# Tuning a minibinder against a GCN5-related N-acetyltransferase

Our starting design was a 66-residue minibinder that laid two helices across a largely helical face of its target, a GCN5-related N-acetyltransferase from Bacillota.

The starting binder: MTLYERFLRVLEKTVKFIRGKMSKKDAIHSLELFVEAFERQSDDPEAIRRLRERLEEMKREIEADN

The target: MKFEYLVEDQKYIPLIATWLHKEFVENFKPGISLENVVQKLYSHKKLEFPITIIAKEGDQCIGTVSLFENDFKGMKVKPWLASLIVDKQHRGTGIGKGLINEITNVALNMGYKKLYLRTEHAAEYYKKLGWLFIDKRTDDSGIETELFSKEIN

Structure prediction before any mutation:
Amino acid sequence: MKFEYLVEDQKYIPLIATWLHKEFVENFKPGISLENVVQKLYSHKKLEFPITIIAKEGDQCIGTVSLFENDFKGMKVKPWLASLIVDKQHRGTGIGKGLINEITNVALNMGYKKLYLRTEHAAEYYKKLGWLFIDKRTDDSGIETELFSKEIN
Amino acid sequence: MTLYERFLRVLEKTVKFIRGKMSKKDAIHSLELFVEAFERQSDDPEAIRRLRERLEEMKREIEADN
Repeated sequence: MKFEYLVEDQKYIPLIATWLHKEFVENFKPGISLENVVQKLYSHKKLEFPITIIAKEGDQCIGTVSLFENDFKGMKVKPWLASLIVDKQHRGTGIGKGLINEITNVALNMGYKKLYLRTEHAAEYYKKLGWLFIDKRTDDSGIETELFSKEIN
Repeated sequence: MTLYERFLRVLEKTVKFIRGKMSKKDAIHSLELFVEAFERQSDDPEAIRRLRERLEEMKREIEADN
């Protein structure tokens, strides 16, 4: 299993866009098309936000995670872990932890001491991984979300 | 708009965007992965055949690029 920056292997962008659109966009952000998600991913970088890391098994992309400057307007903190997806056939095999570790190292190398995330349905997963619950809030679109942080070193 | 129409629109735009931005091998692989995602989601064999046929057309066009 290998991790790399999406910007260094962009052939996976259309595939990853189908995952992100289905998981996070289709039912929550009706004004954002699959094409918009594809276009946005082509702008992701290595040394500045937004950053995306993929997990690969051979020539197969099996997961993705991103780092954003902001993912919740009600908090003026950075950076944010977001867009974590593991391919359905590879779930429960430690790939999610691996992606979290990789994006944490990216944040560390950028000089950050804390990492943030929001989740609508995976709070117990992050609690078991040692993330600290901050608060439960409603965003500008009326979506309830749980906010977490983790000290990184 | 149908799932097929959504994917076809993206396929047509994606090929225009990636031609000349990556190797022929990588461009073809990118489009194949996208169409495979459609095949996993669709329950319409005719739509699958049509999108696959369009993909094969695009692959021939990319191979012919200078």

Binder helix 1 ran past target L34, E35 and Y42, while helix 2 covered target K11, Y12, P14 and T18. All structures and outcomes here were computed, not measured. A script made each mutant from the best design so far, the parent, and substitutions were carried forward only when the prediction improved.

## Mutant 1

We began with F17L, S30Q and F34D. Binder F17 had touched target Y42, S30 had hydrogen-bonded to the target's K11 backbone, and F34 had covered target P14, T18 and L34. According to the prediction, the trio made the binder far worse at holding the target. No reliable pose emerged, perhaps because aspartate put a charge on a largely nonpolar patch.

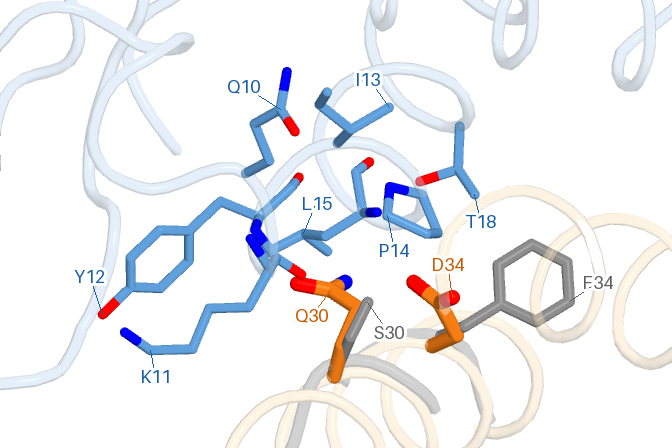
S30Q and F34D on the parent's pose near target K11, P14 and T18, with old side chains gray, new ones orange and target residues blue. The close-ups each come from a single predicted structure, whose polar contacts are dashed; the discussion ignores those that don't recur across predictions.

## Mutant 2

Next came R6G, K13G and D26N. Binder R6 had grazed target E26, while K13 and D26 had formed salt bridges with target E35 and K11. Predicted binding was far lower, and the binder's placement uncertain. Lost charge pairs could explain this, as could glycines loosening helix 1.

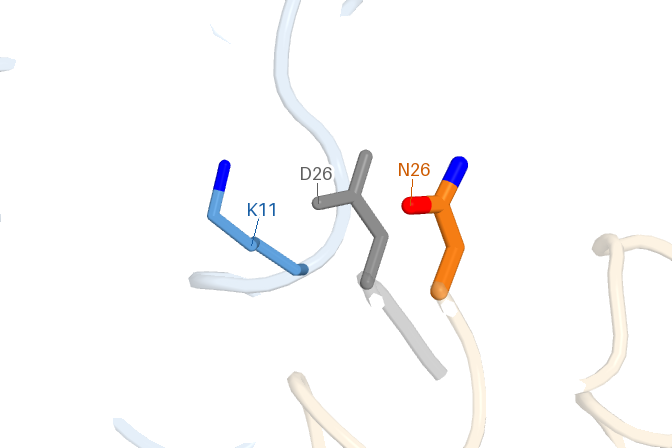
D26N beside target K11.

## Mutant 3

M22Y, S30D and A37K changed residues that had met target Q10 and K11, the K11 backbone, and T18, respectively. For modelled binding, the combination was very harmful. With no trustworthy pose, we could only suspect that larger, charged side chains fitted poorly where serine and alanine had sat.

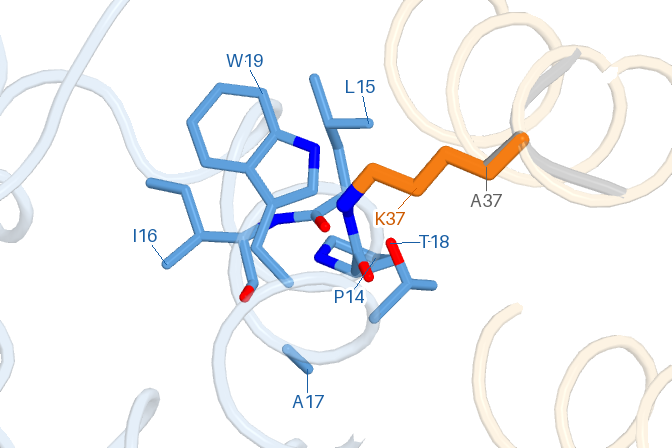
A37K laid onto the parent's pose near target L15, T18 and W19.

## Mutant 4

R9G, D26N and L33A altered a glancing contact with target E35, the bridge to target K11 and the packing against target Y12. With these in place, the binder was predicted to fall far short of the parent. It found no convincing position, possibly because helix 2 gave up both a charge and nonpolar bulk.

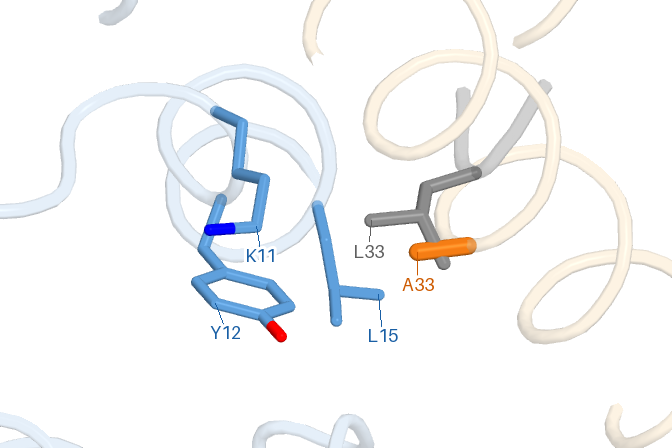
L33A near target K11, Y12 and L15.

## Mutant 5

F7W replaced a ring lying against target T18 and L34, while F17Y and A37S changed neighbours of target Y42 and T18. The computed outcome, compared with the parent, was a loss. All three positions kept their partners, and binder S37 even added a hydrogen bond to target T18, so the contacts did not explain the result.

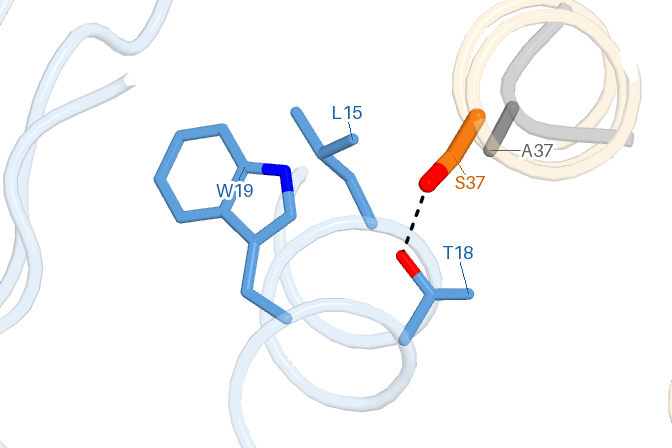
A37S near target L15, T18 and W19.

## Mutant 6

M22V changed the loop residue against target Q10 and K11, and L33E the leucine against target Y12. What they produced was much weaker predicted binding, with no dependable pose. Glutamate was probably a poor stand-in for a hydrocarbon side chain beside that ring, though the shorter valine may have contributed.

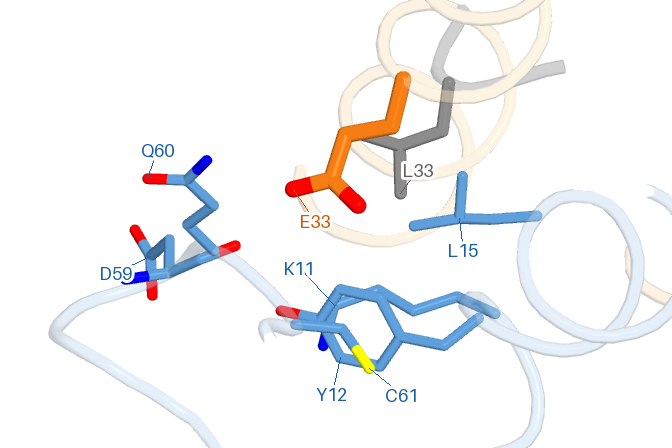
L33E near target Y12, L15 and D59.

## Mutant 7

F17V and S30Q revisited the contacts with target Y42 and the target's K11 backbone. The prediction had this pair holding the target far less well, and left the geometry unresolved. Valine may have been too short to reach the tyrosine, or glutamine too long for the serine's place.

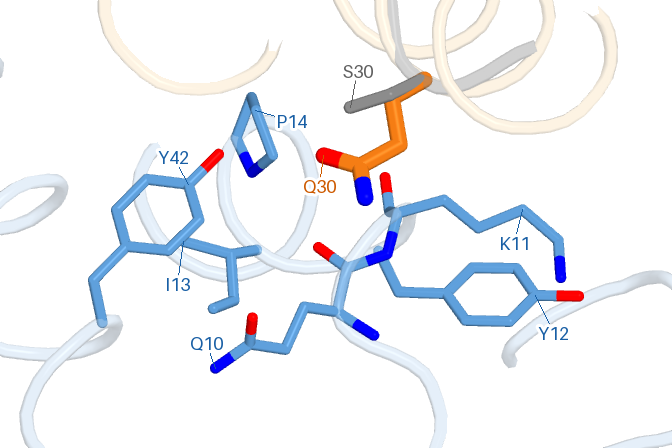
S30Q laid onto the parent's pose near target K11 and P14.

## Mutant 8

F34L replaced the ring covering target P14, T18 and L34, and A37Q the alanine against target T18. Modelled binding was lower. The binder shifted, bringing its new leucine against target P14 and L15 and its glutamine against L15. Binder F17 picked up target V38, but F7 left target T18, and V10 and K13 stopped packing against target E35. Reshaping helix 2 had apparently unsettled helix 1.

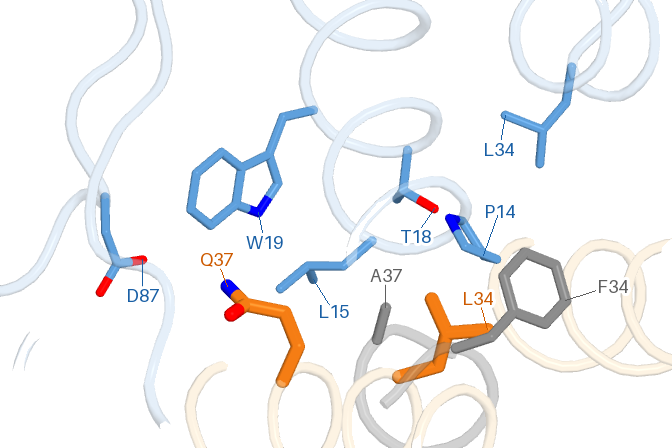
F34L and A37Q near target P14, L15, T18 and L34.

## Mutant 9

F7A and F34H changed both rings touching target T18 and L34, while S30Y replaced the serine at target K11. For predicted binding, the set was severely damaging, and no clear pose remained. Thinner hydrophobic packing and crowding by tyrosine were both plausible causes.

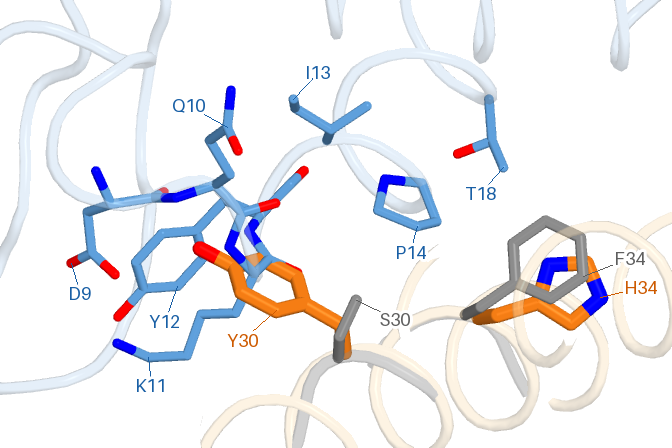
S30Y and F34H laid onto the parent's pose near target K11, P14 and T18.

## Mutant 10

F17R replaced the ring against target Y42, and D65L changed a loop residue with no lasting target contact. In the model, this mutant outbound the parent, so it became the new parent. Binder R17 still lay against Y42, and L65 stayed clear. Elsewhere, binder R6 and R40 gained salt bridges to target E26 and D87. These may have helped, but neither substitution could be credited alone.

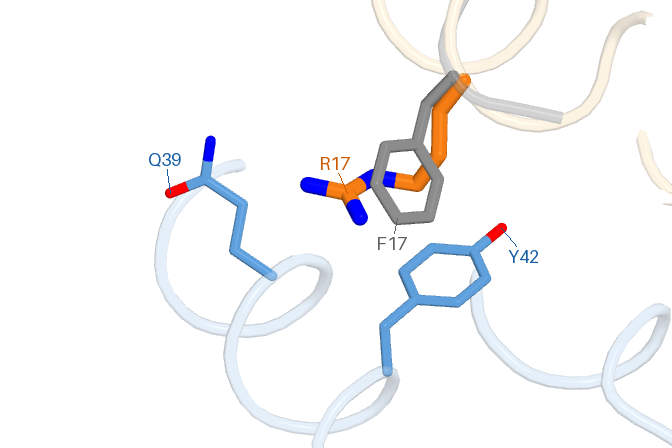
F17R beside target Q39 and Y42.

## Mutant 11

R17K changed the new arginine at target Y42, and D26F the aspartate paired with target K11. Against the parent, the predicted outcome was a large loss. The binder could not be placed reliably, and removal of the salt bridge was a likely contributor.

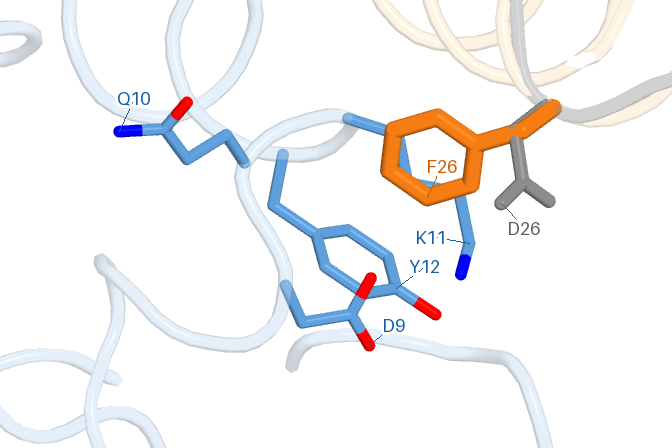
D26F laid onto the parent's pose near target D9 and K11.

## Mutant 12

R17V, A37Q and Q41K changed residues that had, in turn, touched target Y42, touched T18, and brushed T18 and K22. They produced far weaker computed binding and no settled pose. Both the valine and the glutamine had appeared in earlier losses, suggesting too little reach at binder position 17 or too much bulk at 37.

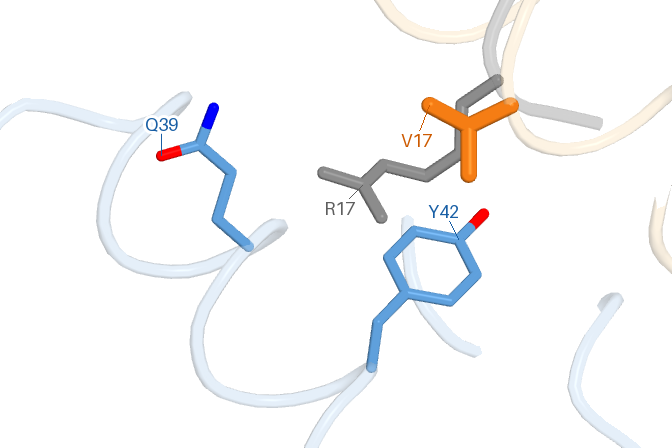
R17V laid onto the parent's pose beside target Q39 and Y42.

## Mutant 13

R6E reversed the charge bridging to target E26, R17F restored the ring at target Y42, and H29E replaced a histidine against target K11. According to the prediction, these made the binder better at holding the target, and all three were kept. Binder E6 rested on target L34 and hydrogen-bonded to its backbone, F17 touched target Q39 and Y42, and E29 formed a salt bridge with target K11. The new polar contacts plausibly outweighed the lost bridge.

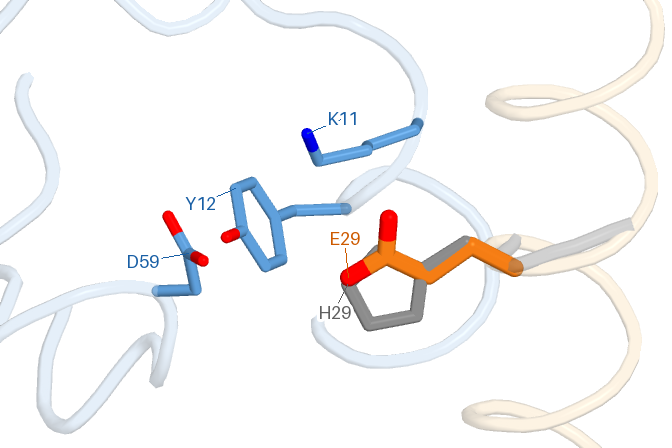
H29E near target K11, Y12 and D59.

## Mutant 14

E6R changed the glutamate at the target's L34 backbone, and M22Q the methionine against target Q10 and K11. Expected binding was much lower. Binder R6 only skimmed target E26, Q22 touched just target K11, and binder E29 lost its salt bridge. The two polar contacts gained in the previous mutant were gone, which probably mattered.

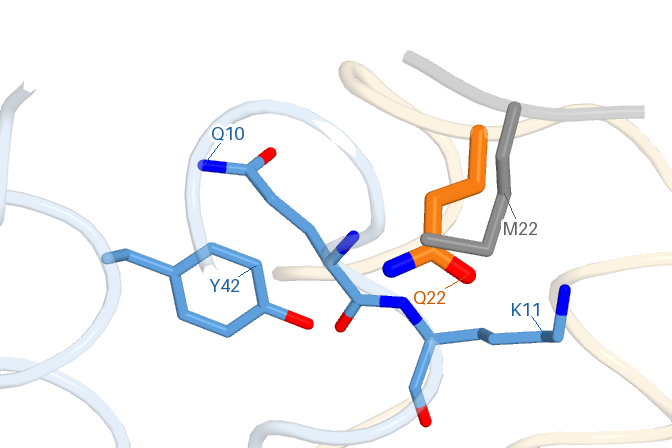
M22Q near target Q10, K11 and Y42.

## Mutant 15

F17R, E29Q and L33F altered the packing against target Q39 and Y42, the bridge to target K11, and the packing against target Y12 and L15. For predicted binding, the trio was beneficial, giving us a new parent. Binder R17 kept Y42 and hydrogen-bonded to Q39, while Q29 hydrogen-bonded to target K11 and D59. Binder F33 kept the leucine's partners. The added hydrogen bonds, the broader ring, or both may have helped.

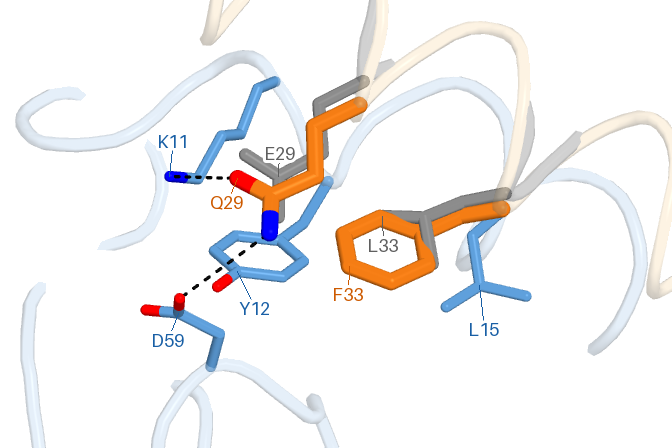
L33F and E29Q near target K11, Y12, L15 and D59.

## Mutant 16

M22W replaced the methionine against target K11, while K16A and R50K changed residues without steady target contacts. With these in place, the binder roughly matched the parent in predicted binding, and the parent stayed. Binder W22 reached target Q10 as well as K11, suggesting that the loop had room for bulk but little to gain from it.

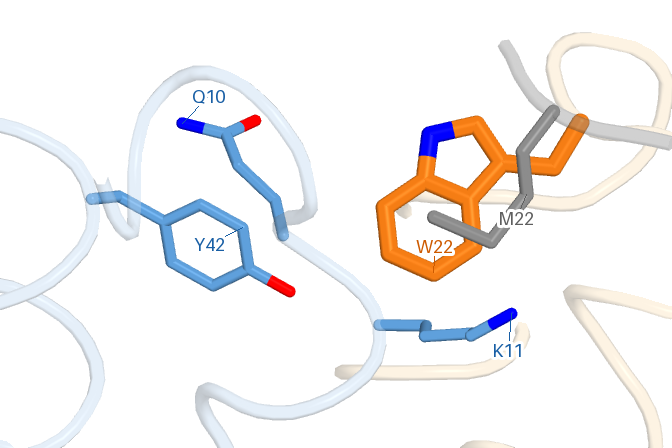
M22W near target Q10, K11 and Y42.

## Mutant 17

E6D shortened the side chain bonded to the target's L34 backbone, and V10N replaced a valine against target L34 and E35. The computed outcome was a heavy loss, without a credible pose. Aspartate may have fallen short of the backbone, or polar asparagine may have suited the target's leucine poorly.

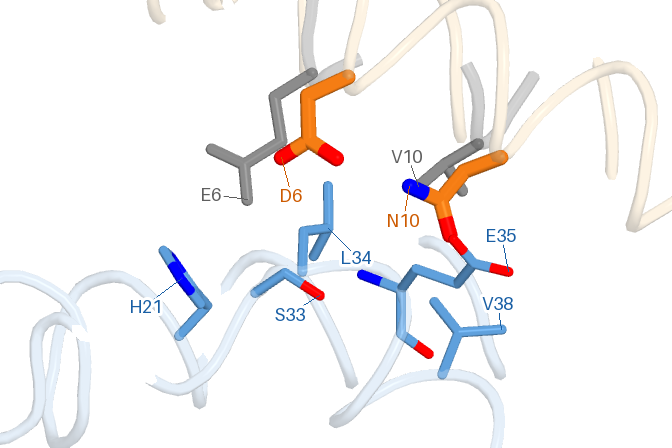
V10N and E6D near target S33, L34 and E35.

## Mutant 18

L3Q and K16A changed two helix 1 residues that made no persistent target contact. They left predicted binding essentially unaltered and were not kept. Both stayed off the interface, which probably explained the result. Binder Q41 gained a hydrogen bond to the target's T18 backbone and contact with target K22, without evident benefit.

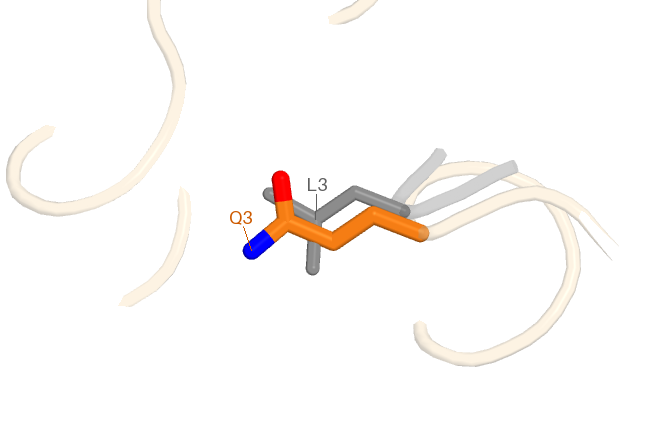
L3Q, with no target residue close enough to draw.

## What this target wants from a binder

The best design was mutant 15, predicted to bind far better than the start. Its net substitutions were R6E, F17R, H29Q, L33F and D65L.

Its sequence: MTLYEEFLRVLEKTVKRIRGKMSKKDAIQSLEFFVEAFERQSDDPEAIRRLRERLEEMKREIEALN

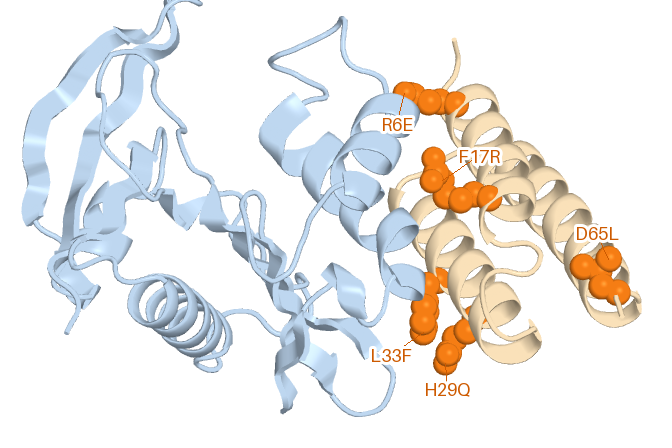
The final complex, with the target pale blue, the binder pale orange and side chains that differ from the start as orange spheres.

Because substitutions always came in groups, our lessons about single positions remained inferences. The predictions favored a nonpolar centre: binder F7, V10 and F34 over the patch formed by target P14, T18 and L34, and phenylalanine or leucine at binder position 33 against target Y12 and L15. Beside these they favored small residues, with binder S30 bonding to the target's K11 backbone and A37 against target T18.

Around that centre they favored matched polar partners. Binder E6 reached the target's L34 backbone, R9 and K13 paired with target E35, D26 with target K11, and R40 with target D87, while Q29 linked target K11 and D59. Binder position 17 did best with arginine or phenylalanine against target Y42.

The predictions argued against charge at binder positions 33 and 34, larger side chains at 30 and 37, short ones at 17, glycines in helix 1, and giving up the acid at 26.